# Interface substitutions in a helical minibinder against a YARHG domain-containing protein

## The starting interface

The target is the YARHG domain-containing protein of *Pseudobutyrivibrio xylanivorans*, shown here as a stretch that may be a single domain. Every structure and every change in binding described below is computed; none has been measured.

Target sequence: MLKLKTYMEQVRECTDIAVYCYPIYDTDKRYYEASDFSDDPWIIINIAKNEIYARHGYIFTDPDLYDFFMGQLWYVPTVEAEDFDDSVFNEYERANLQLVSQLDKH

Starting binder sequence: SELERIAKELIEVVKELEKVKKNPTLKKAKKVHKKLAKVLIKLVLAIRKQAKEVGEEDPYVFVRKNPLAEAIYLTILASRSTARELIDENQ

Modelled complex:
Amino acid sequence: MLKLKTYMEQVRECTDIAVYCYPIYDTDKRYYEASDFSDDPWIIINIAKNEIYARHGYIFTDPDLYDFFMGQLWYVPTVEAEDFDDSVFNEYERANLQLVSQLDKH
Amino acid sequence: SELERIAKELIEVVKELEKVKKNPTLKKAKKVHKKLAKVLIKLVLAIRKQAKEVGEEDPYVFVRKNPLAEAIYLTILASRSTARELIDENQ
Repeated sequence: MLKLKTYMEQVRECTDIAVYCYPIYDTDKRYYEASDFSDDPWIIINIAKNEIYARHGYIFTDPDLYDFFMGQLWYVPTVEAEDFDDSVFNEYERANLQLVSQLDKH
Repeated sequence: SELERIAKELIEVVKELEKVKKNPTLKKAKKVHKKLAKVLIKLVLAIRKQAKEVGEEDPYVFVRKNPLAEAIYLTILASRSTARELIDENQ
């Protein structure tokens, strides 16, 4: 299984702390296509999906996701899962979430 | 300081990781990995608080200006990667 750190260093060429300081994708600022993810392992696609929620303070109930995002310098948990309303997503986020949710079918 | 307390805690967890590397088991590797995650969470919260106190809203910019925070962060990330490898090797 390809590890996230190895992927970021070898494929994305992120070799400093920037890989943990920013979301992996700009899913709030541009439209993505399936070809943008064609070489990504499932863990990266899963993270891309969940960071759309994480940008808006979604408090993950999955302890592995919570631990991962709590280690990111940009993540600020503020909204309980039962209170989260997807009306906060912009047009880019809505389109990208639909895309990565389809891709994250493992 | 808070960063110095976190650095001292990290040193103790790294000592534990080194012992696990010599006699690895899945249980010990998972335990150390979880301890490193807890130290990372403490660091991230301290960084956010200190960055907010000085008006720096980009934590990356703050960490690049604070050598102790950067050193702690990079050490934790490297140590968690090592612990993850031990977990994978012992499943």

The starting design is a 91-residue helical minibinder. Its helix 2 lies along the target's M70–V76 stretch, where L40, I41, V44 and I47 supply greasy contacts and R48 hydrogen-bonds to the backbone of Q72 and Y75. The loop residue D58 hydrogen-bonds to target Y22. Next to it, Y60 of helix 3 covers I17, A18, C21 and Y22, with V63 and R64 also against I17. Helix 4 adds Y73, L74 and L77 around I17, Y20 and L73, while S81 and R84 sit near K5 and K3. This design is the first baseline.

## The end of helix 4 and the D58 loop

Step 1 makes the substitutions E85D/D88L, and predicted affinity is lower. The baseline is kept. E85 only grazes target K3, and D88 has no lasting contact, so the old interface offers little explanation. The variant's own pose is too uncertain to show what replaces them.

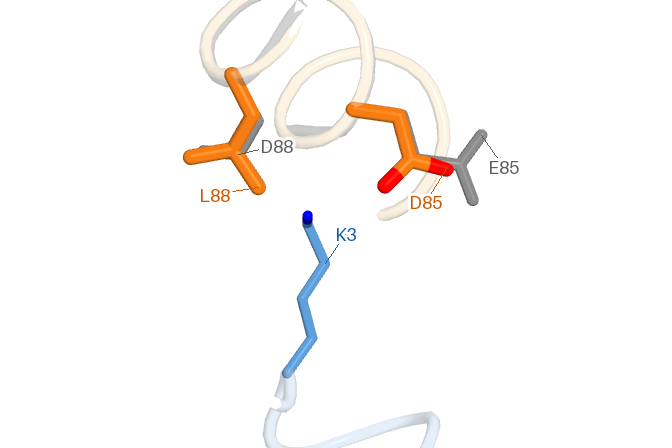
Binder substitutions E85D/D88L near target K3, modelled on the earlier design's pose, with old side chains gray, new ones orange and target residues blue. Here and below, any dashes link polar atoms that lie close in one sampled model; the discussion ignores those that don't recur across predictions.

Step 2 combines D58R with L77A. The pair is predicted to weaken binding, so the baseline stands. D58 bonds to Y22, and L77 rests against Y20. Alanine is much smaller than leucine and arginine reverses the charge of aspartate, so both contacts are probably compromised, although the variant has no dependable pose to confirm it.

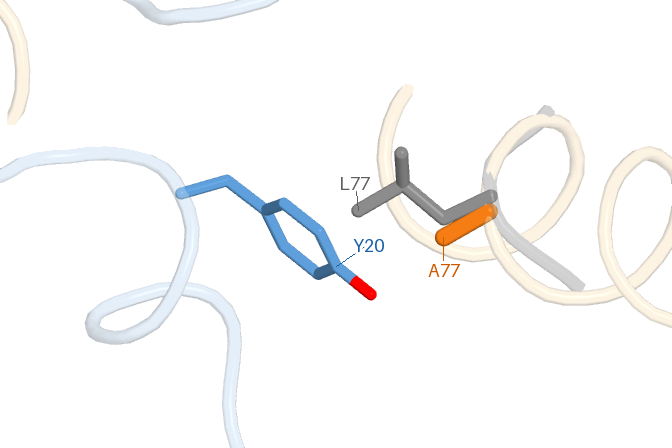
Binder substitution L77A beside target Y20, modelled on the earlier design's pose.

## The helix 2 face

In step 3 the substitutions are R48Y/D88F, and the variant scores below the baseline in predicted binding; neither is retained. R48 holds the backbone of Q72 and Y75 and lies against V76, whereas D88 touches nothing steadily. Tyrosine lacks arginine's positive charge, which may cost those bonds, but the new pose is unreliable and D88F could contribute.

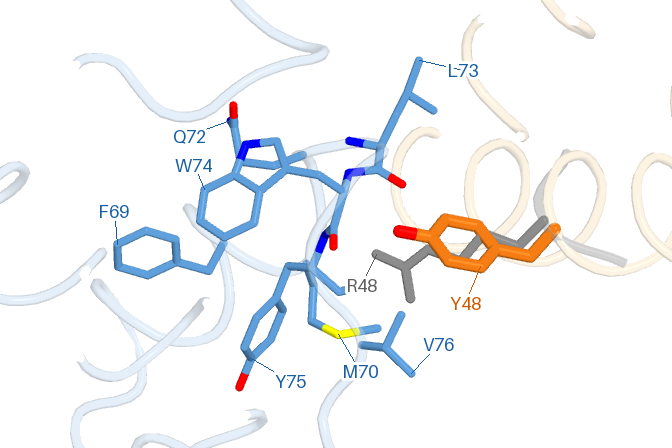
Binder substitution R48Y facing target residues F69 to V76, modelled on the earlier design's pose.

Step 4 trims two neighbors, L40V/I41V. Together they are predicted to impair binding, and the baseline does not change. L40 sits on G71 and I41 on M70. Valine is the smaller side chain in both cases, so a plausible reading is thinner hydrophobic cover, with no trustworthy pose to show which position matters more.

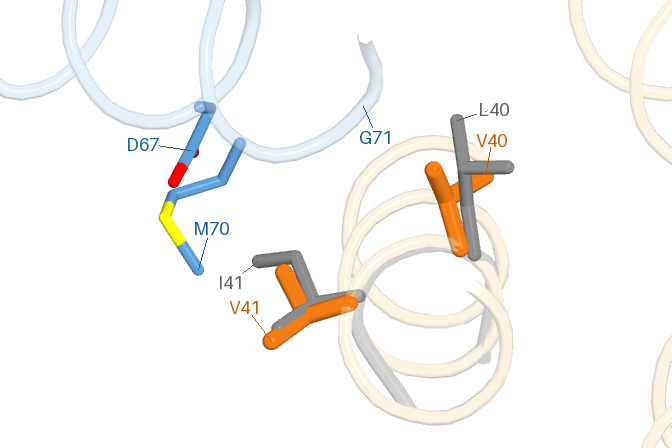
Binder substitutions L40V/I41V near target D67, M70 and G71, modelled on the earlier design's pose.

Step 5 returns to position 48 with R48L, alongside E85Q. Predicted affinity is again lower, and the baseline remains. Leucine could still meet V76 but cannot hydrogen-bond to the Q72 and Y75 backbone, a likely part of the loss. E85Q alters only a glancing contact with K3, yet its share cannot be separated, and the variant's placement is unclear.

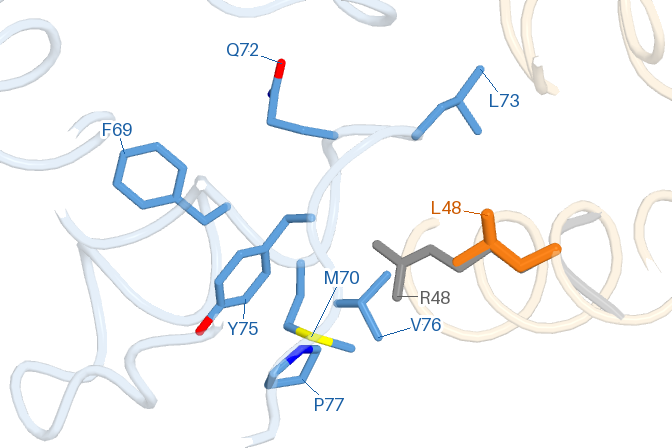
Binder substitution R48L near target M70, Q72, Y75 and V76, modelled on the earlier design's pose.

## The Y22 corner

Step 6 brings D58A/Y60H, which is predicted to weaken binding; the baseline is unchanged. D58 loses the carboxylate that bonds to Y22, and Y60 gives way to a smaller, more polar ring where it had covered I17, A18, C21 and Y22. Either loss could matter, but the model does not settle on a pose that would tell them apart.

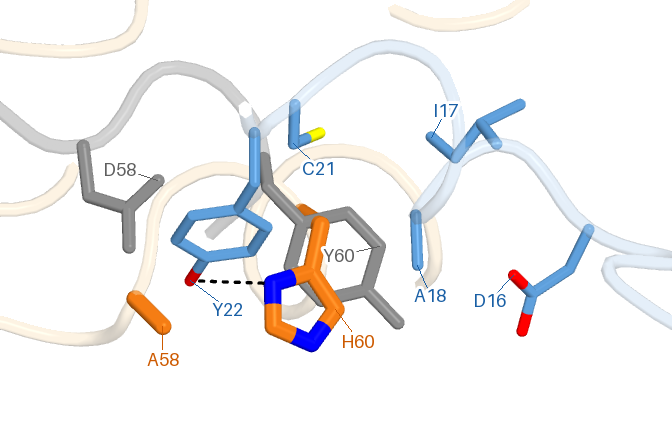
Binder substitutions D58A/Y60H around target D16, I17, A18, C21 and Y22.

## Around M70 and D67

Step 7 applies A37D/S81E, and the pair is predicted to strengthen binding. Both substitutions carry forward into a new baseline. On helix 2, position 37 goes from no steady contact to lying against M70. On helix 4, position 81 goes from a firm contact with K5 to a light one, even though glutamate's charge is opposite to lysine's. These modest changes do not clearly explain the gain, nor show which substitution provides it.

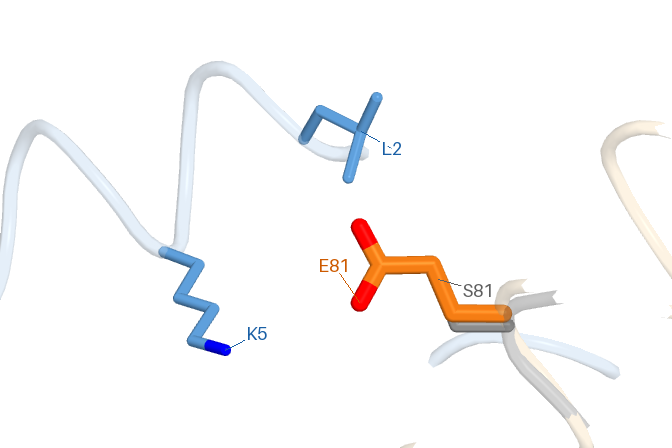
Binder substitution S81E near target L2 and K5, with the old binder laid onto the new pose.

Step 8 starts from that baseline, in which H33 hydrogen-bonds to D67 and R48 now bonds to the backbone of W74 while touching V76. The substitutions H33L/R48M leave predicted affinity essentially level, and they are not adopted. L33 loses its partner, and M48 exchanges the bond for contact with W74. R84 gains a salt bridge with D67 and Y60 reaches Y20, while L77 leaves G71 and R80 leaves M70. The gains may offset the losses.

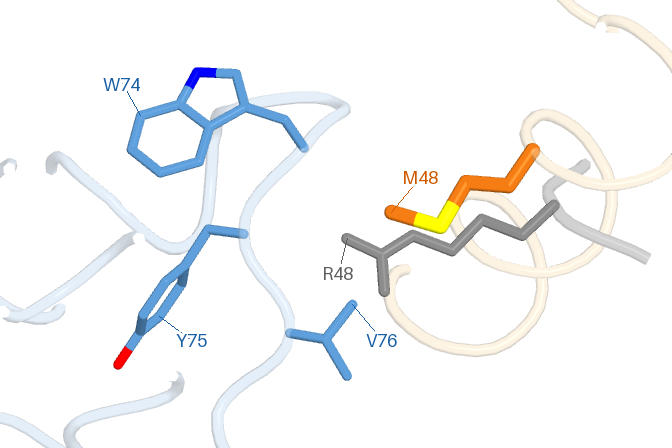
Binder substitution R48M near target W74, Y75 and V76.

## Position 44 and the M70–V76 stretch

Step 9 introduces K27E/V44K. Predicted affinity is far higher, and both substitutions enter the baseline. V44 only brushes L73, Y75 and V76; K44 hydrogen-bonds to the backbone of M70, Q72 and Y75 and lies along M70, Y75 and V76. A long side chain with a charged end can plausibly do both jobs. Position 27 has no steady contact before or after, so the contacts point to V44K, though the two were never separated.

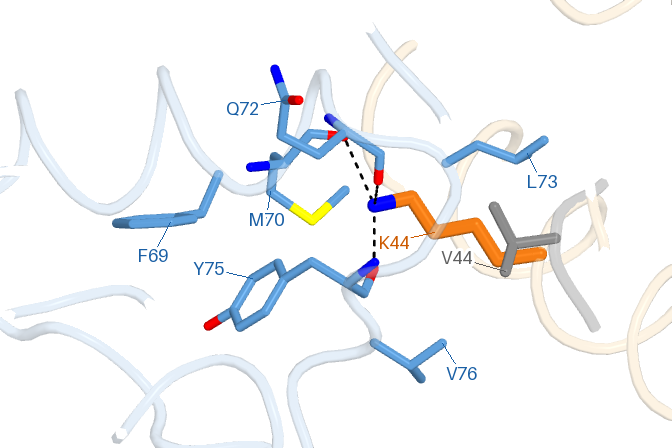
Binder substitution V44K among target F69, M70, Q72, L73, Y75 and V76.

In step 10, I41E/L74I scores below the new baseline in predicted binding, and it is dropped. I41 sits on M70 and P77, but E41 keeps only a faint touch on M70. I74 likewise loosens the former L74 contact with I17. Placing a charge against nonpolar M70 and P77 is a likely cost, with L74I a possible second one.

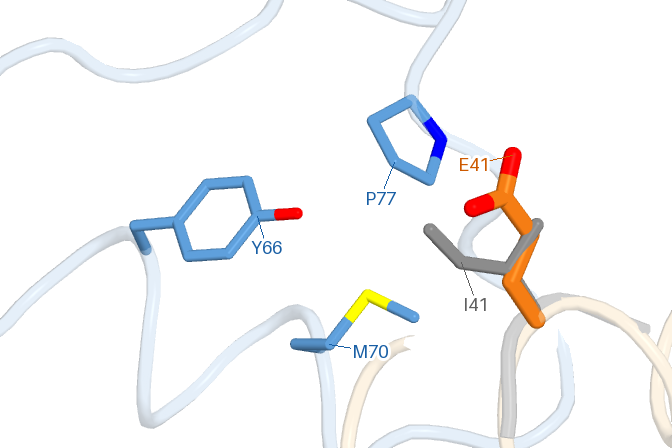
Binder substitution I41E near target Y66, M70 and P77.

## The D67 edge

Step 11 pairs I47V with R80M and is predicted to impair binding, so the baseline holds. R80 has a salt bridge with D67, a hydrogen bond to that residue's backbone and contact with M70; M80 has no steady contact. Methionine carries no charge to pair with D67. V47 gives up just a faint touch on L73. Elsewhere D37 swaps M70 for Y66, including a hydrogen bond, and V63 and L74 drift off I17.

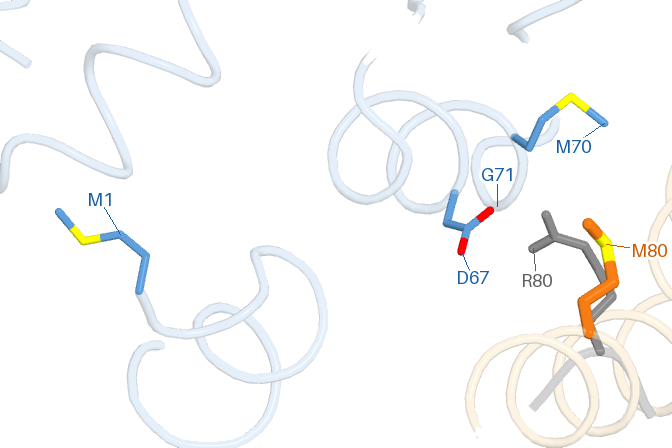
Binder substitution R80M near target M1, D67, M70 and G71.

Step 12 repeats I47V, now with R84K. Predicted affinity is about the same, and the baseline is not replaced. K84 trades the salt bridge between R84 and D67 for weak contacts with D64 and D67, while R64 gains a salt bridge with D16, which may compensate. Since I47V is tolerated here, the drop in step 11 more likely comes from R80M.

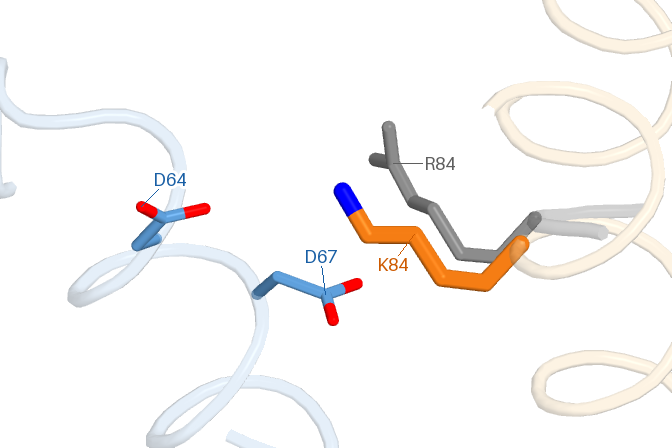
Binder substitution R84K near target D64 and D67.

## Helix 2 and helix 3 in combination

Step 13 makes the substitutions K44W/D58L, and predicted affinity is far lower; the baseline persists. At stake are the three backbone bonds of K44 and the D58 bond to Y22. Tryptophan is bulky and uncharged, and leucine cannot hydrogen-bond through its side chain, so both sites probably suffer. The pose is too uncertain to divide the blame.

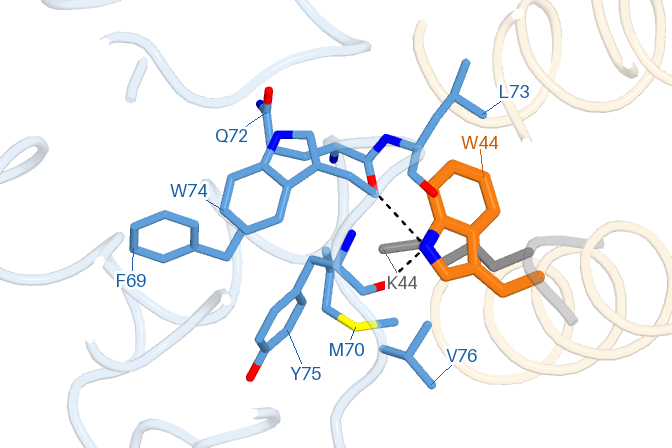
Binder substitution K44W among target F69, M70, Q72, W74, Y75 and V76.

Step 14 keeps a positive charge at position 44 with K44R, joined by Y60T. The pair is predicted to weaken binding greatly and goes no further. R44 retains the backbone bonds to M70 and Q72 but loses the one to Y75, along with contact to Y75 and V76. T60 still meets C21 and Y22 but no longer I17 or A18, as expected of a smaller side chain. R48 also loses its W74 bond, and V63 its I17 contact. The split between the two substitutions stays open.

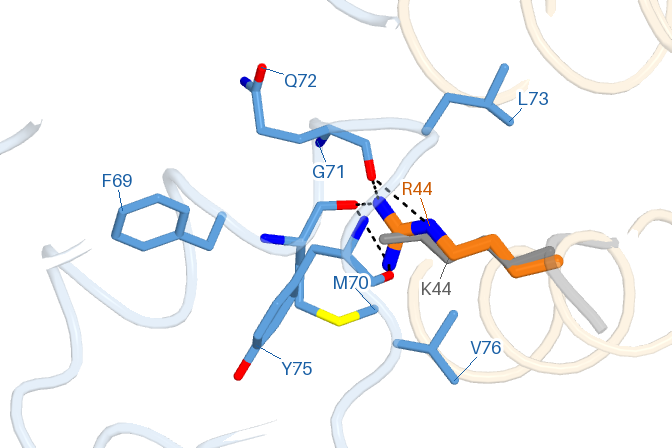
Binder substitution K44R among target M70, G71, Q72, L73, Y75 and V76.

With D37S/Y60E, step 15 is predicted to impair binding, and the baseline is untouched. S37 keeps a trace of contact with M70, while removing a negative charge that sits close to D67. E60 stays near A18, C21 and Y22, and even hydrogen-bonds to Y22, but leaves I17. R80 loses its bond to the D67 backbone and its contact with M70. Glutamate's charge probably suits this largely nonpolar patch less well than tyrosine's ring.

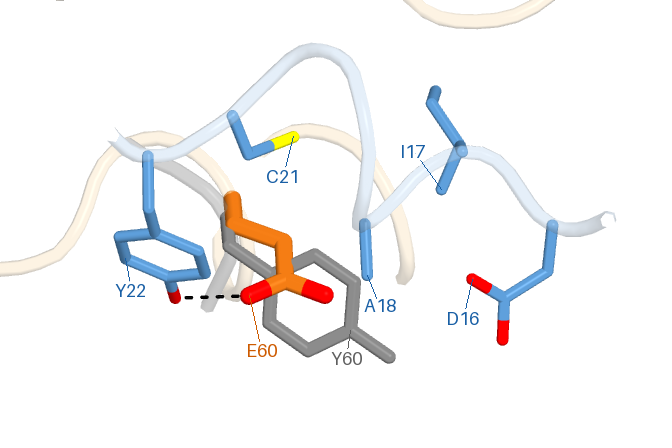
Binder substitution Y60E around target I17, A18, C21 and Y22.

Step 16 sets D37A beside E81P, and the variant scores level with the baseline in predicted binding, which is therefore retained. A37 has only slight contact with M70, and P81 loses a weak touch on L2. R80 suffers the same losses as in step 15, while L45 gains V76. That similarity makes Y60E the likelier source of the earlier drop, though serine and alanine are not identical tests.

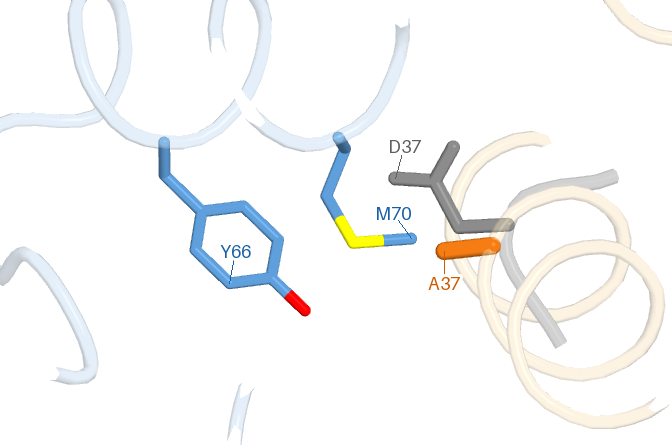
Binder substitution D37A near target Y66 and M70.

Step 17 combines K44I with V63L; predicted affinity is far lower, and the baseline stays. I44 contacts L73 but forms none of the backbone bonds K44 makes to M70, Q72 and Y75, as its side chain has no polar group. L63 has only light contact with I17 and L73, so it may add to the loss.

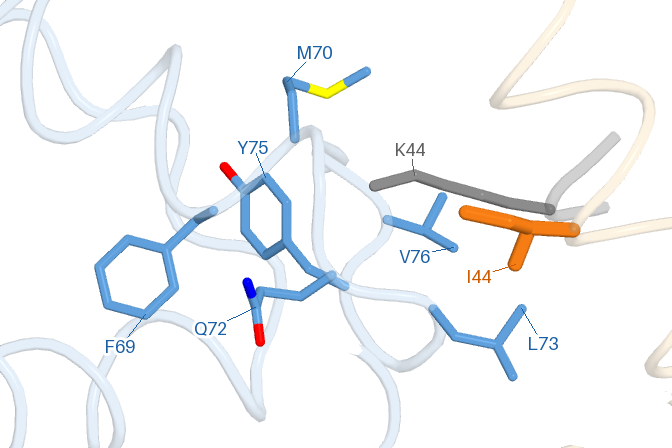
Binder substitution K44I among target M70, Q72, L73, Y75 and V76.

## The final design

The best design overall is the baseline set at step 9, which differs from the start by K27E, A37D, V44K and S81E. Its predicted affinity is far higher than the starting design's, and its interface is modelled with confidence.

Final binder sequence: SELERIAKELIEVVKELEKVKKNPTLEKAKKVHKKLDKVLIKLKLAIRKQAKEVGEEDPYVFVRKNPLAEAIYLTILASRETARELIDENQ

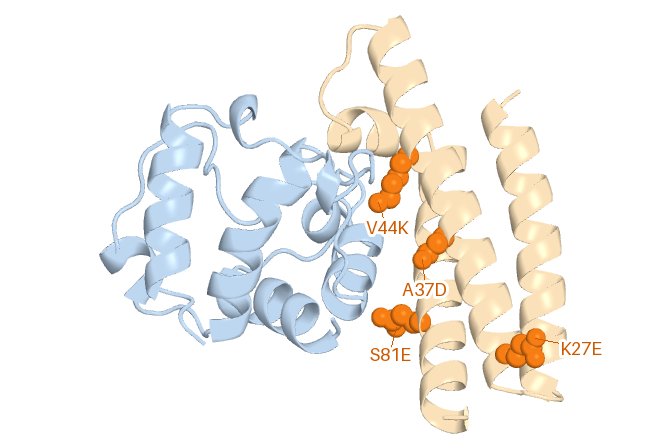
The whole final complex, with the target pale blue, the binder pale orange and the side chains that differ from the start shown as orange spheres.

## What this target wants from a binder

The predictions favor a lysine at binder position 44, long enough to lie along M70, Y75 and V76 and polar enough to bond to the backbone of M70, Q72 and Y75. Valine does less there, and designs with tryptophan, arginine or isoleucine fall far behind, although each of those came with a second substitution.

Beside it, the predictions favor keeping L40 and I41 as full-sized hydrophobic residues against M70, G71 and P77, and avoiding a charge at position 41. Arginine at 48 is a reasonable default, but methionine was tolerated in one later pairing, so it is not clearly essential.

At the Y22 corner, they favor aspartate at 58 and a large aromatic residue at 60, where tyrosine covers I17, A18, C21 and Y22. Histidine, threonine and glutamate at 60 all appear in weaker designs, always with a partner substitution. L74 and L77 appear worth keeping against I17 and Y20, on thinner evidence.

Near D67, a positive charge at position 80 looks valuable, while position 84 accepts either arginine or lysine. Positions 37, 47 and 81 look more permissive. What the predictions advise against is shrinking the nonpolar contacts, placing charge against them, or giving up the polar reach of K44 for bulk or grease alone.